A binder that docks against the exposed edge of a β-strand has two chemical problems to solve. Its backbone must supply the hydrogen bonds that water would otherwise make, and its side chains must fit the mixed polar and nonpolar surface alongside. The target here was an acyl-CoA thioesterase from Pseudomonadota, and the binder was a 65-residue miniprotein.

Target sequence: MSKPIEVPPIEVPDAPYPAPYVHDRKVRFGHSDAARIAYTIRLFDYAMEAIEGWFEEVLGNSWYDLNTVHGVGSPFVHGDLDIQAPLRPGEGVAVTVLVEETGRSTVRFRVTGVRGDGVPSFAGAWVCSFIDTASMRSIPIPEPLAHRIAEYRRRCAEANSGAANNRTL

Starting binder: SIFRAKLSLTADPDNGLLKVEFSFDDDDKPEVVVFDMKDIDNMDDFEFYVGGYKFDLKANFFFFI

The predicted pose of the binder on its target:
């Protein structure tokens, strides 16, 4: 009756992906929001959404599938935001997700939100730690993901260098 | 003009702690609160207070104890 279920290996699709990844979000704040608290935590939600989208679009693996199919979790162990300008309901914000560092089991992200009018709104550092969901112990970043992350970092660095070269002095 | 806020959550899974730091406006000193993760139920929402402000966060994304 009890049959072992093999955990399928994580695969990264051989398909184009964005570098840098930008998550577009429209502010949906359905009540009068002079309350700074509700506003601040909503920006945390936007940062987490952007990183979730990054997993899907860059790594080709959703949090749900990593957890339920592959037995791999990646909970956050740190998240911060420095909020410099407000967002209003109905405004668009572009949230860019960069990878600053990787450790044995960790990925450190840099998230930045920019309003549709070009005004920087927020920036912060976010760290996830890869775990085995059965044991809840940290594990090394799964190798297919680690390779894609390294590639993403190179492509983001190249894109930034190209933008800087286009600005002649 | 001078709207500034900083919010930081840091998990310390070895000690089962969640540290929250909050500051608002340029002159604010950071408020720091430390929670024992055992006191946080396995809920979708985690409500907490720091700096006299109430926050409410989806806990599932932050904890892996």
């Amino acid at each position: 009756m009890s049959k072992p279920i093999e955990v399928p290996p994580i695969e990264v699709p051989d398909a184009p992906y964005p570098a840098p990844y930008v998550h577009d979000r429209k502010v949906r704040f359905g009540h009068s929001d002079a309350a700074r608290i509700a506003y601040t935590i909503r920006l945390f939600d936007y940062a987490m959404e952007a990183i979730e989208g990054w997993f899907e679009e860059v790594l080709g693996n959703s949090w749900y599938d990593l957890n339920t199919v592959h037995g791999v979790g990646s909970p956050f162990v740190h998240g911060d935001l420095d909020i410099q300008a407000p967002l209003r309901p109905g405004e668009g914000v572009a949230v860019t997700v960069l990878v600053e560092e990787t450790g044995r089991s960790t990925v450190r992200f840099r998230v930045t939100g920019v309003r549709g009018d070009g005004v920087p709104s927020f920036a912060g550092a976010w760290v996830c730690s890869f775990i085995d969901t059965a044991s809840m112990r940290s594990i090394p970043i799964p190798e297919p993901l680690a390779h894609r992350i390294a590639e993403y970092r190179r492509r983001c660095a190249e894109a930034n260098s190209g933008a800087a070269n286009n600005r002649t002095l | 003009s001078i709207f500034r806020a900083k919010l930081s959550l840091t998990a310390d899974p070895d000690n089962g702690l969640l540290k929250v730091e909050f500051s608002f406006d340029d002159d604010d000193k950071p408020e720091v609160v430390v929670f024992d993760m055992k006191d946080i139920d396995n809920m979708d929402d985690f409500e907490f207070y720091v700096g006299g402000y109430k926050f409410d966060l989806k806990a599932n994304f932050f904890f892996f104890i």

All structures and binding effects described here were computed, not measured. Each step mutated the best binder so far, the incumbent, and was compared with it.

Step 1 made A11M/K54Q. Binder A11 lay against target V77 and shared a backbone hydrogen bond with it, while K54 only grazed target I37. Predicted affinity held level, and the starting design remained the incumbent. Both new residues repeated the old contacts, suggesting that the longer methionine found nothing more to grip.

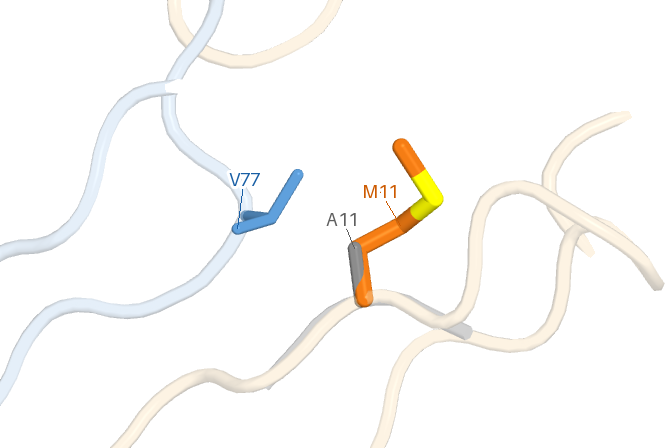
A11M beside target V77, with the old side chain gray, the new one orange and target residues blue. Only one of the repeated predictions is pictured each time, with dashes for its possible hydrogen bonds; a bond that most other predictions lack is treated as absent in the text.

Step 2 made A5Q/K58R. A5 rested on target I83 and paired with its backbone; K58, in a loop, had no lasting target contact. Computed binding went up, and this design became the incumbent. Q5 kept both interactions and added a hydrogen bond to target T40, whereas R58 stayed unengaged. Glutamine's long reach and polar tip offer a plausible explanation, although the mutations were not tested separately.

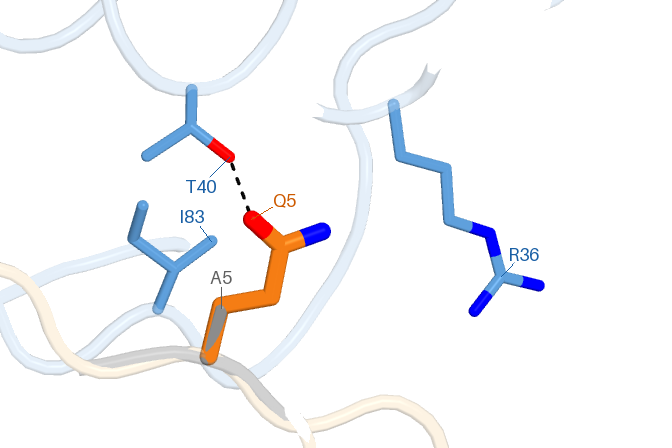
A5Q with target R36, T40 and I83.

Step 3 made L7F/F55H/F62H. L7 sat against target T40 and F44 and paired with the backbone of L81. F55 covered target I37, T40 and I41, and F62 met target F76 and H78. The combination was expected to reduce affinity and was dropped. The binder shifted position: F7 kept the leucine's partners, but H55 barely reached the target and H62 disengaged. Smaller, more polar rings probably covered these surfaces less well, though no single mutation could be blamed.

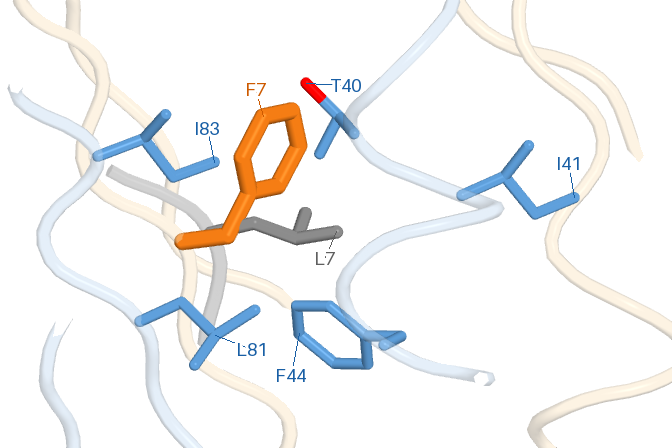
L7F with target T40, I41, F44, L81 and I83.

Step 4 made R4H/I65N. R4 formed a salt bridge with target D82 and also touched Q84. The terminal I65 leaned on target W63 and made a backbone hydrogen bond to S74. Predicted affinity was essentially unchanged, so the incumbent stood. H4 hydrogen-bonded to both D82 and Q84, perhaps compensating for the salt bridge, and N65 added target P75 to the existing contacts.

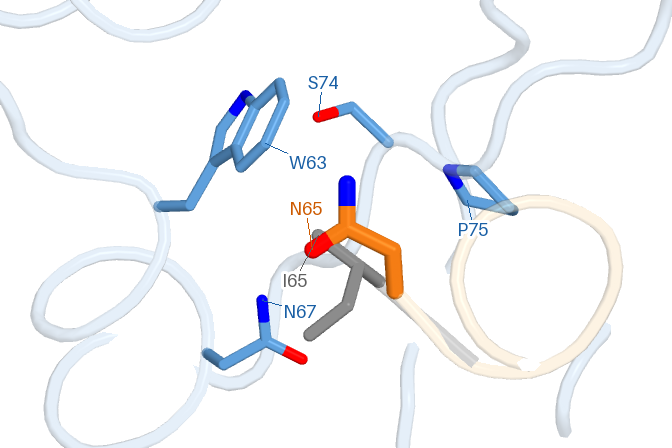
I65N with target W63, N67, S74 and P75.

Step 5 made F3V/K54L. The ring of F3 spread across target Y39 and the stretch from I83 to P86, while K54 lay at the fringe of target I37. Computed binding went down, and the pair was discarded. Neither new residue held a steady contact. F3 had far more to lose, so valine's short reach was the likelier cause.

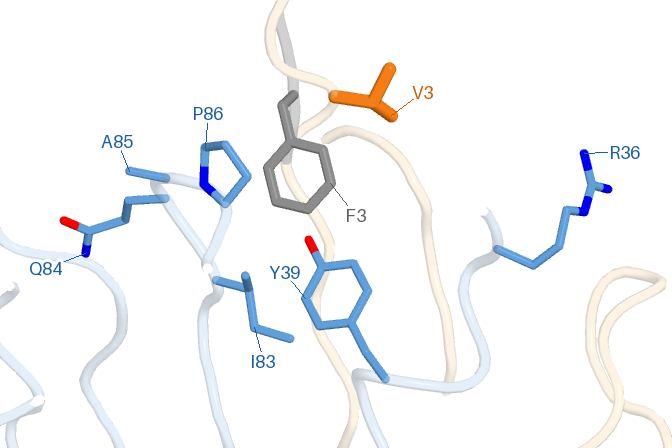
F3V with target R36, Y39, I83, Q84, A85 and P86.

Step 6 made Q5L alone, replacing the glutamine that bonded to target T40 and lay against I83. Predicted affinity fell, and Q5 was retained. Leucine kept the I83 interactions and gained target I37, but could not hydrogen-bond to T40, which also lost touch with binder F55. The polar bond appeared to be worth more here than extra nonpolar contact.

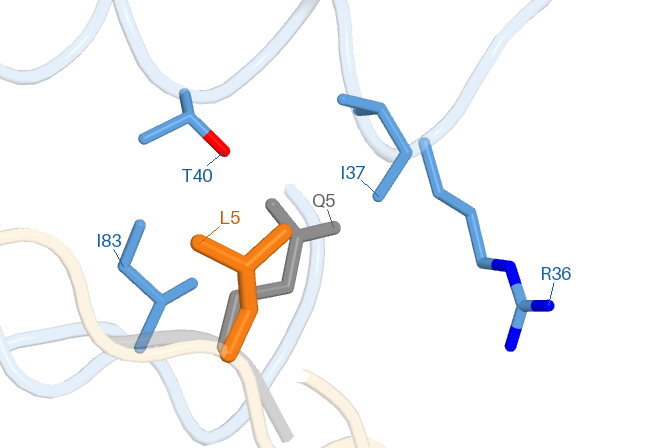
Q5L with target R36, I37, T40 and I83.

Step 7 made L7N, at the strand position facing target T40 and F44 and paired with L81. The mutation was expected to hurt severely and was rejected. No reliable bound arrangement emerged, so new contacts could not be assigned. Asparagine is close to leucine in size, but burying its amide against a phenyl ring would probably cost hydrogen bonds to water without replacing them.

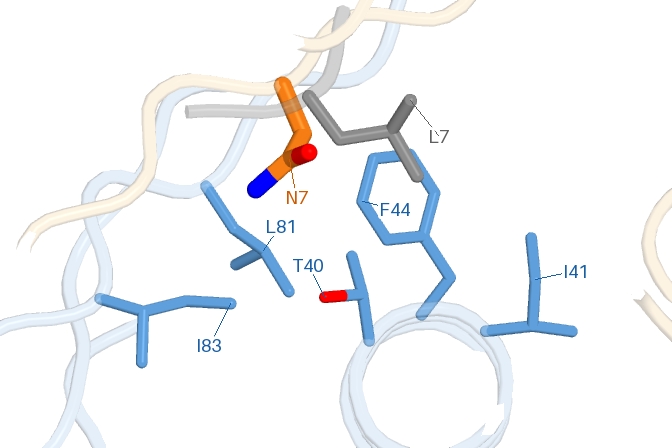
L7N with target T40, I41, F44, L81 and I83.

Step 8 made F55Y, adding a hydroxyl to the ring that covered target I37, T40 and I41. This was predicted to diminish binding, and phenylalanine stayed. Y55 kept T40 and I41 but lost I37, and binder F24 came away from target R36. The hydroxyl gained no hydrogen bond to the target and may have displaced the ring.

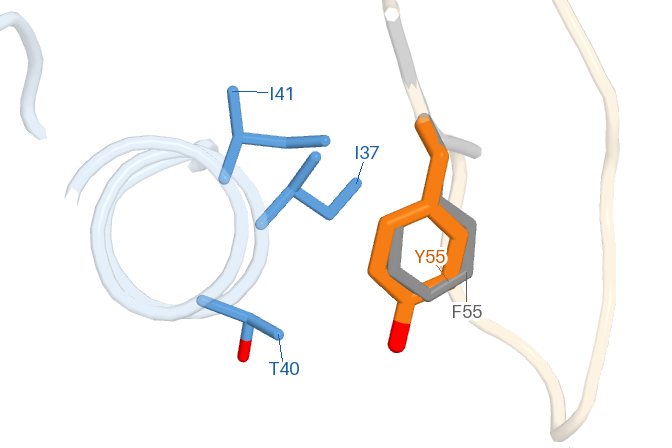
F55Y with target I37, T40 and I41.

Step 9 made A11M/F62L. A11 adjoined target V77, and F62, in the binder's helix, lay against target F76 and H78. Computed binding dropped, leaving the incumbent in place. M11 preserved its contacts, but L62 lost hold of the target, and neighboring F61 moved, giving up its backbone bond to target F76. Since A11M had been tolerated in step 1, suspicion fell on the missing ring at 62.

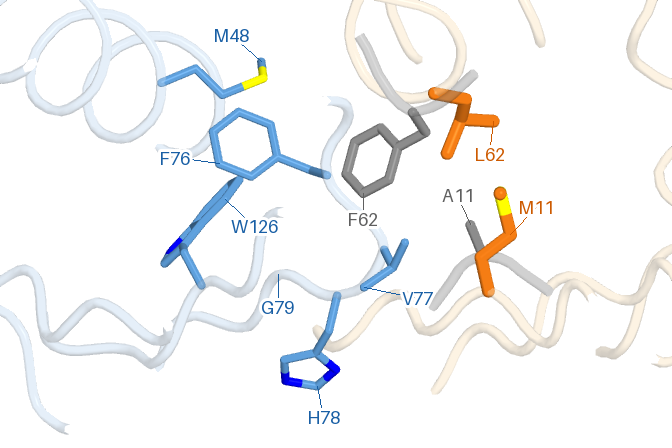
F62L and A11M with target M48, F76, V77, H78, G79 and W126.

Step 10 made T10F, at a strand residue that hydrogen-bonded to target H78. The exchange was expected to reduce affinity and was not kept. F10 merely brushed target V77 and H78, and binder F62 also lost H78, although the backbone of L9 gained a bond to it. A small polar side chain seemed to suit this histidine better than a bulky ring.

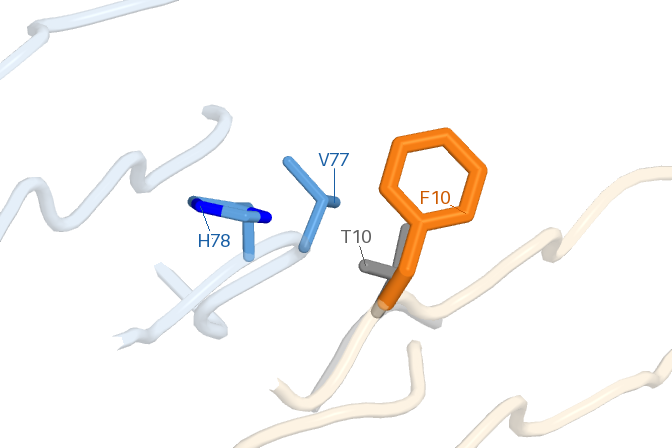
T10F with target V77 and H78.

Step 11 made L9V. L9 touched target F44 and paired with the backbone of G79. Predicted affinity rose, and the variant became the incumbent. Valine made the same contacts, so these did not explain the gain. Its β-branched side chain favors strand conformations and may have steadied the pairing.

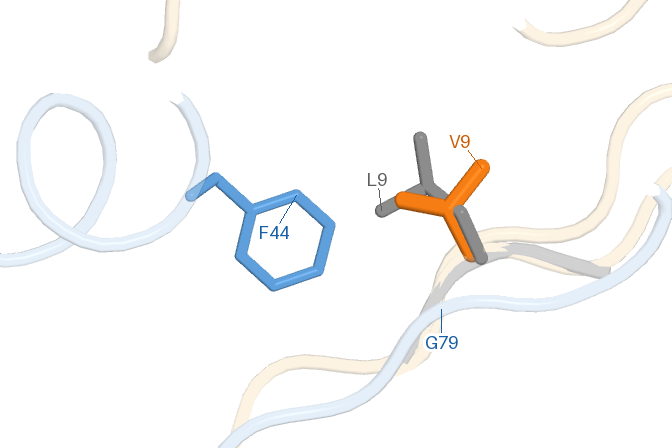
L9V with target F44 and G79.

Step 12 made L7I/F22L/F24L. L7 held target T40, F44 and L81; on the binder's second strand, F22 skimmed target T40 and F24 lay against R36. The set was expected to hurt and was abandoned. I7 kept the same partners, both new leucines reached target I37, and binder D25 formed a salt bridge with R36. These contacts did not account for the decline, though removing two rings may have disturbed the binder's own packing.

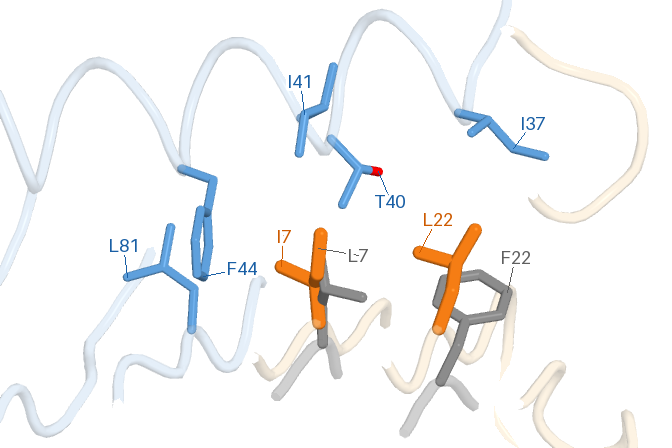
L7I and F22L with target I37, T40, I41, F44 and L81.

Step 13 made F3L/A11Q. In this incumbent F3 rested on target P86, and A11 still adjoined V77. Computed binding went down, and neither mutation was carried forward. Q11 behaved like alanine, while L3 left P86 for target R36. As in step 5, the result suggested that the proline surface preferred an aromatic ring, though again a second mutation was present.

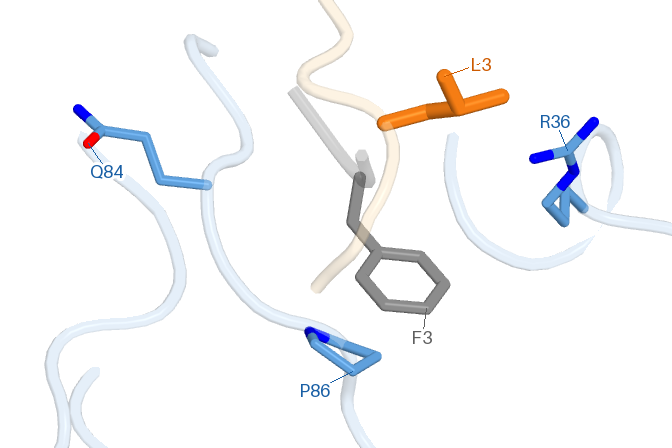
F3L with target R36, Q84 and P86.

Step 14 made R4H/E31A/F61K. R4 touched target D82 and Q84, with a salt bridge to the former, and E31 had no stable target contact. F61 met target M48, W63 and F76, bonding to the last through its backbone. Predicted affinity barely moved, and the incumbent stayed. H4 made only glancing contacts and A31 none that lasted, but K61 kept all of phenylalanine's partners, probably by using its methylene chain as a nonpolar surface.

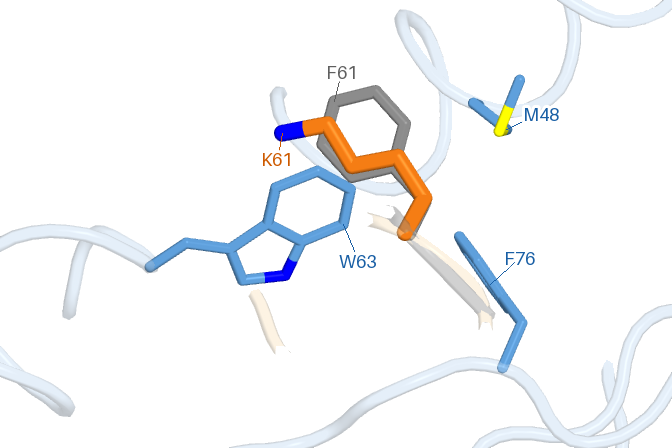
F61K with target M48, W63 and F76.

Step 15 made I2K/R4H/I65N. I2 had no steady partner, R4 engaged target D82 and Q84, and I65 engaged target W63 and S74. The combination was predicted to boost binding and became the incumbent. K2 remained free, H4 hydrogen-bonded to D82, and N65 again added target P75. Elsewhere, binder L57 gained target I41, while several contacts with target R36 and I37 disappeared. R4H/I65N had been neutral in step 4, before L9V, so the gain could reflect K2, the new background or both.

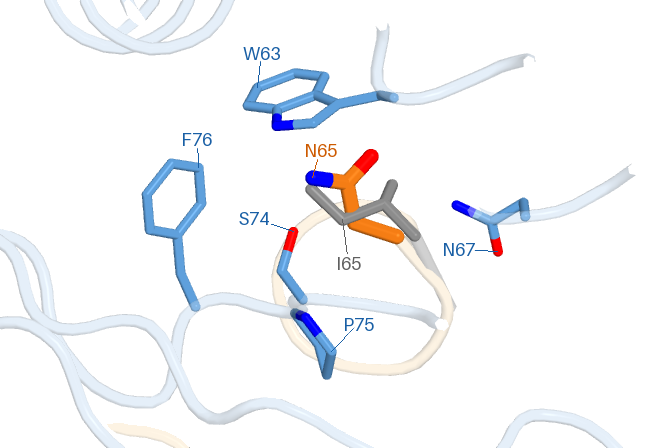
I65N with target W63, N67, S74, P75 and F76.

Step 16 made D26S/F61K. D26 sat in a loop without lasting target contact, and F61 lay against target M48, W63 and F76. Computed binding stayed about the same, and the pair was not adopted. S26 remained unengaged and K61 again preserved every contact, suggesting that this position did not strictly need a ring.

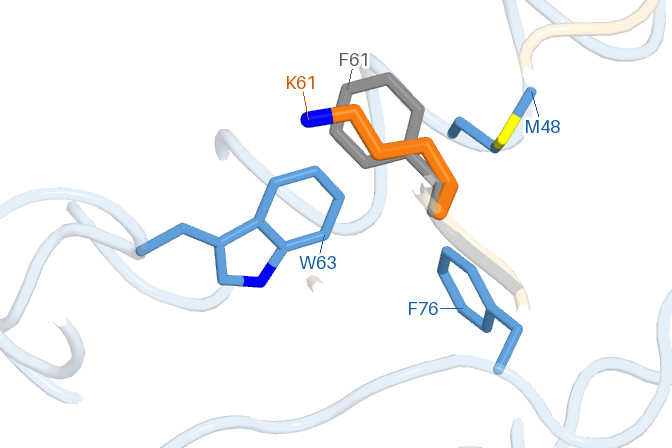
F61K beside target M48, W63 and F76.

The best design was that of step 15, carrying I2K/R4H/A5Q/L9V/K58R/I65N. Its interface was modelled with confidence, and its predicted affinity was far above that of the start.

Final binder: SKFHQKLSVTADPDNGLLKVEFSFDDDDKPEVVVFDMKDIDNMDDFEFYVGGYKFDLRANFFFFN

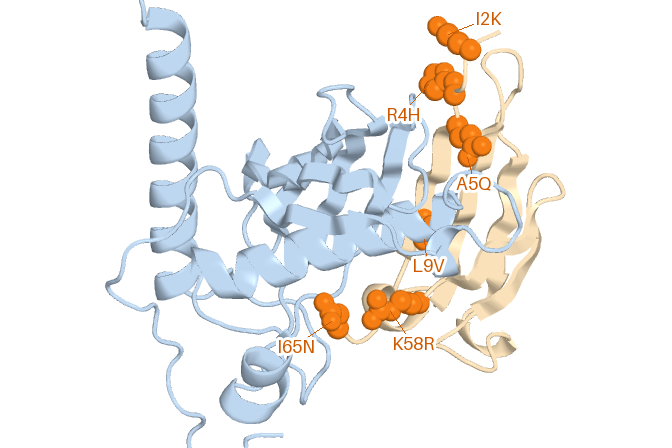
The final complex, with the target pale blue, the binder pale orange and side chains that differ from the start as orange spheres.

For this target, the predictions favored a binder strand pairing through positions 5, 7, 9 and 11 with target I83, L81, G79 and V77. Along it, they favored leucine at 7 and valine at 9 against target F44, with glutamine at 5 and threonine at 10 bonding to target T40 and H78. Phenylalanine was preferred at 55, against target I41, and, on less direct evidence, at 3 near target P86 and at 62 against target F76 and H78. Positions 4, 11, 61 and 65 appeared more permissive. The predictions argued most strongly against a polar amide at 7, and also against nonpolar replacements at 5 and 10, a hydroxyl on the ring at 55, and smaller side chains at 3 and 62.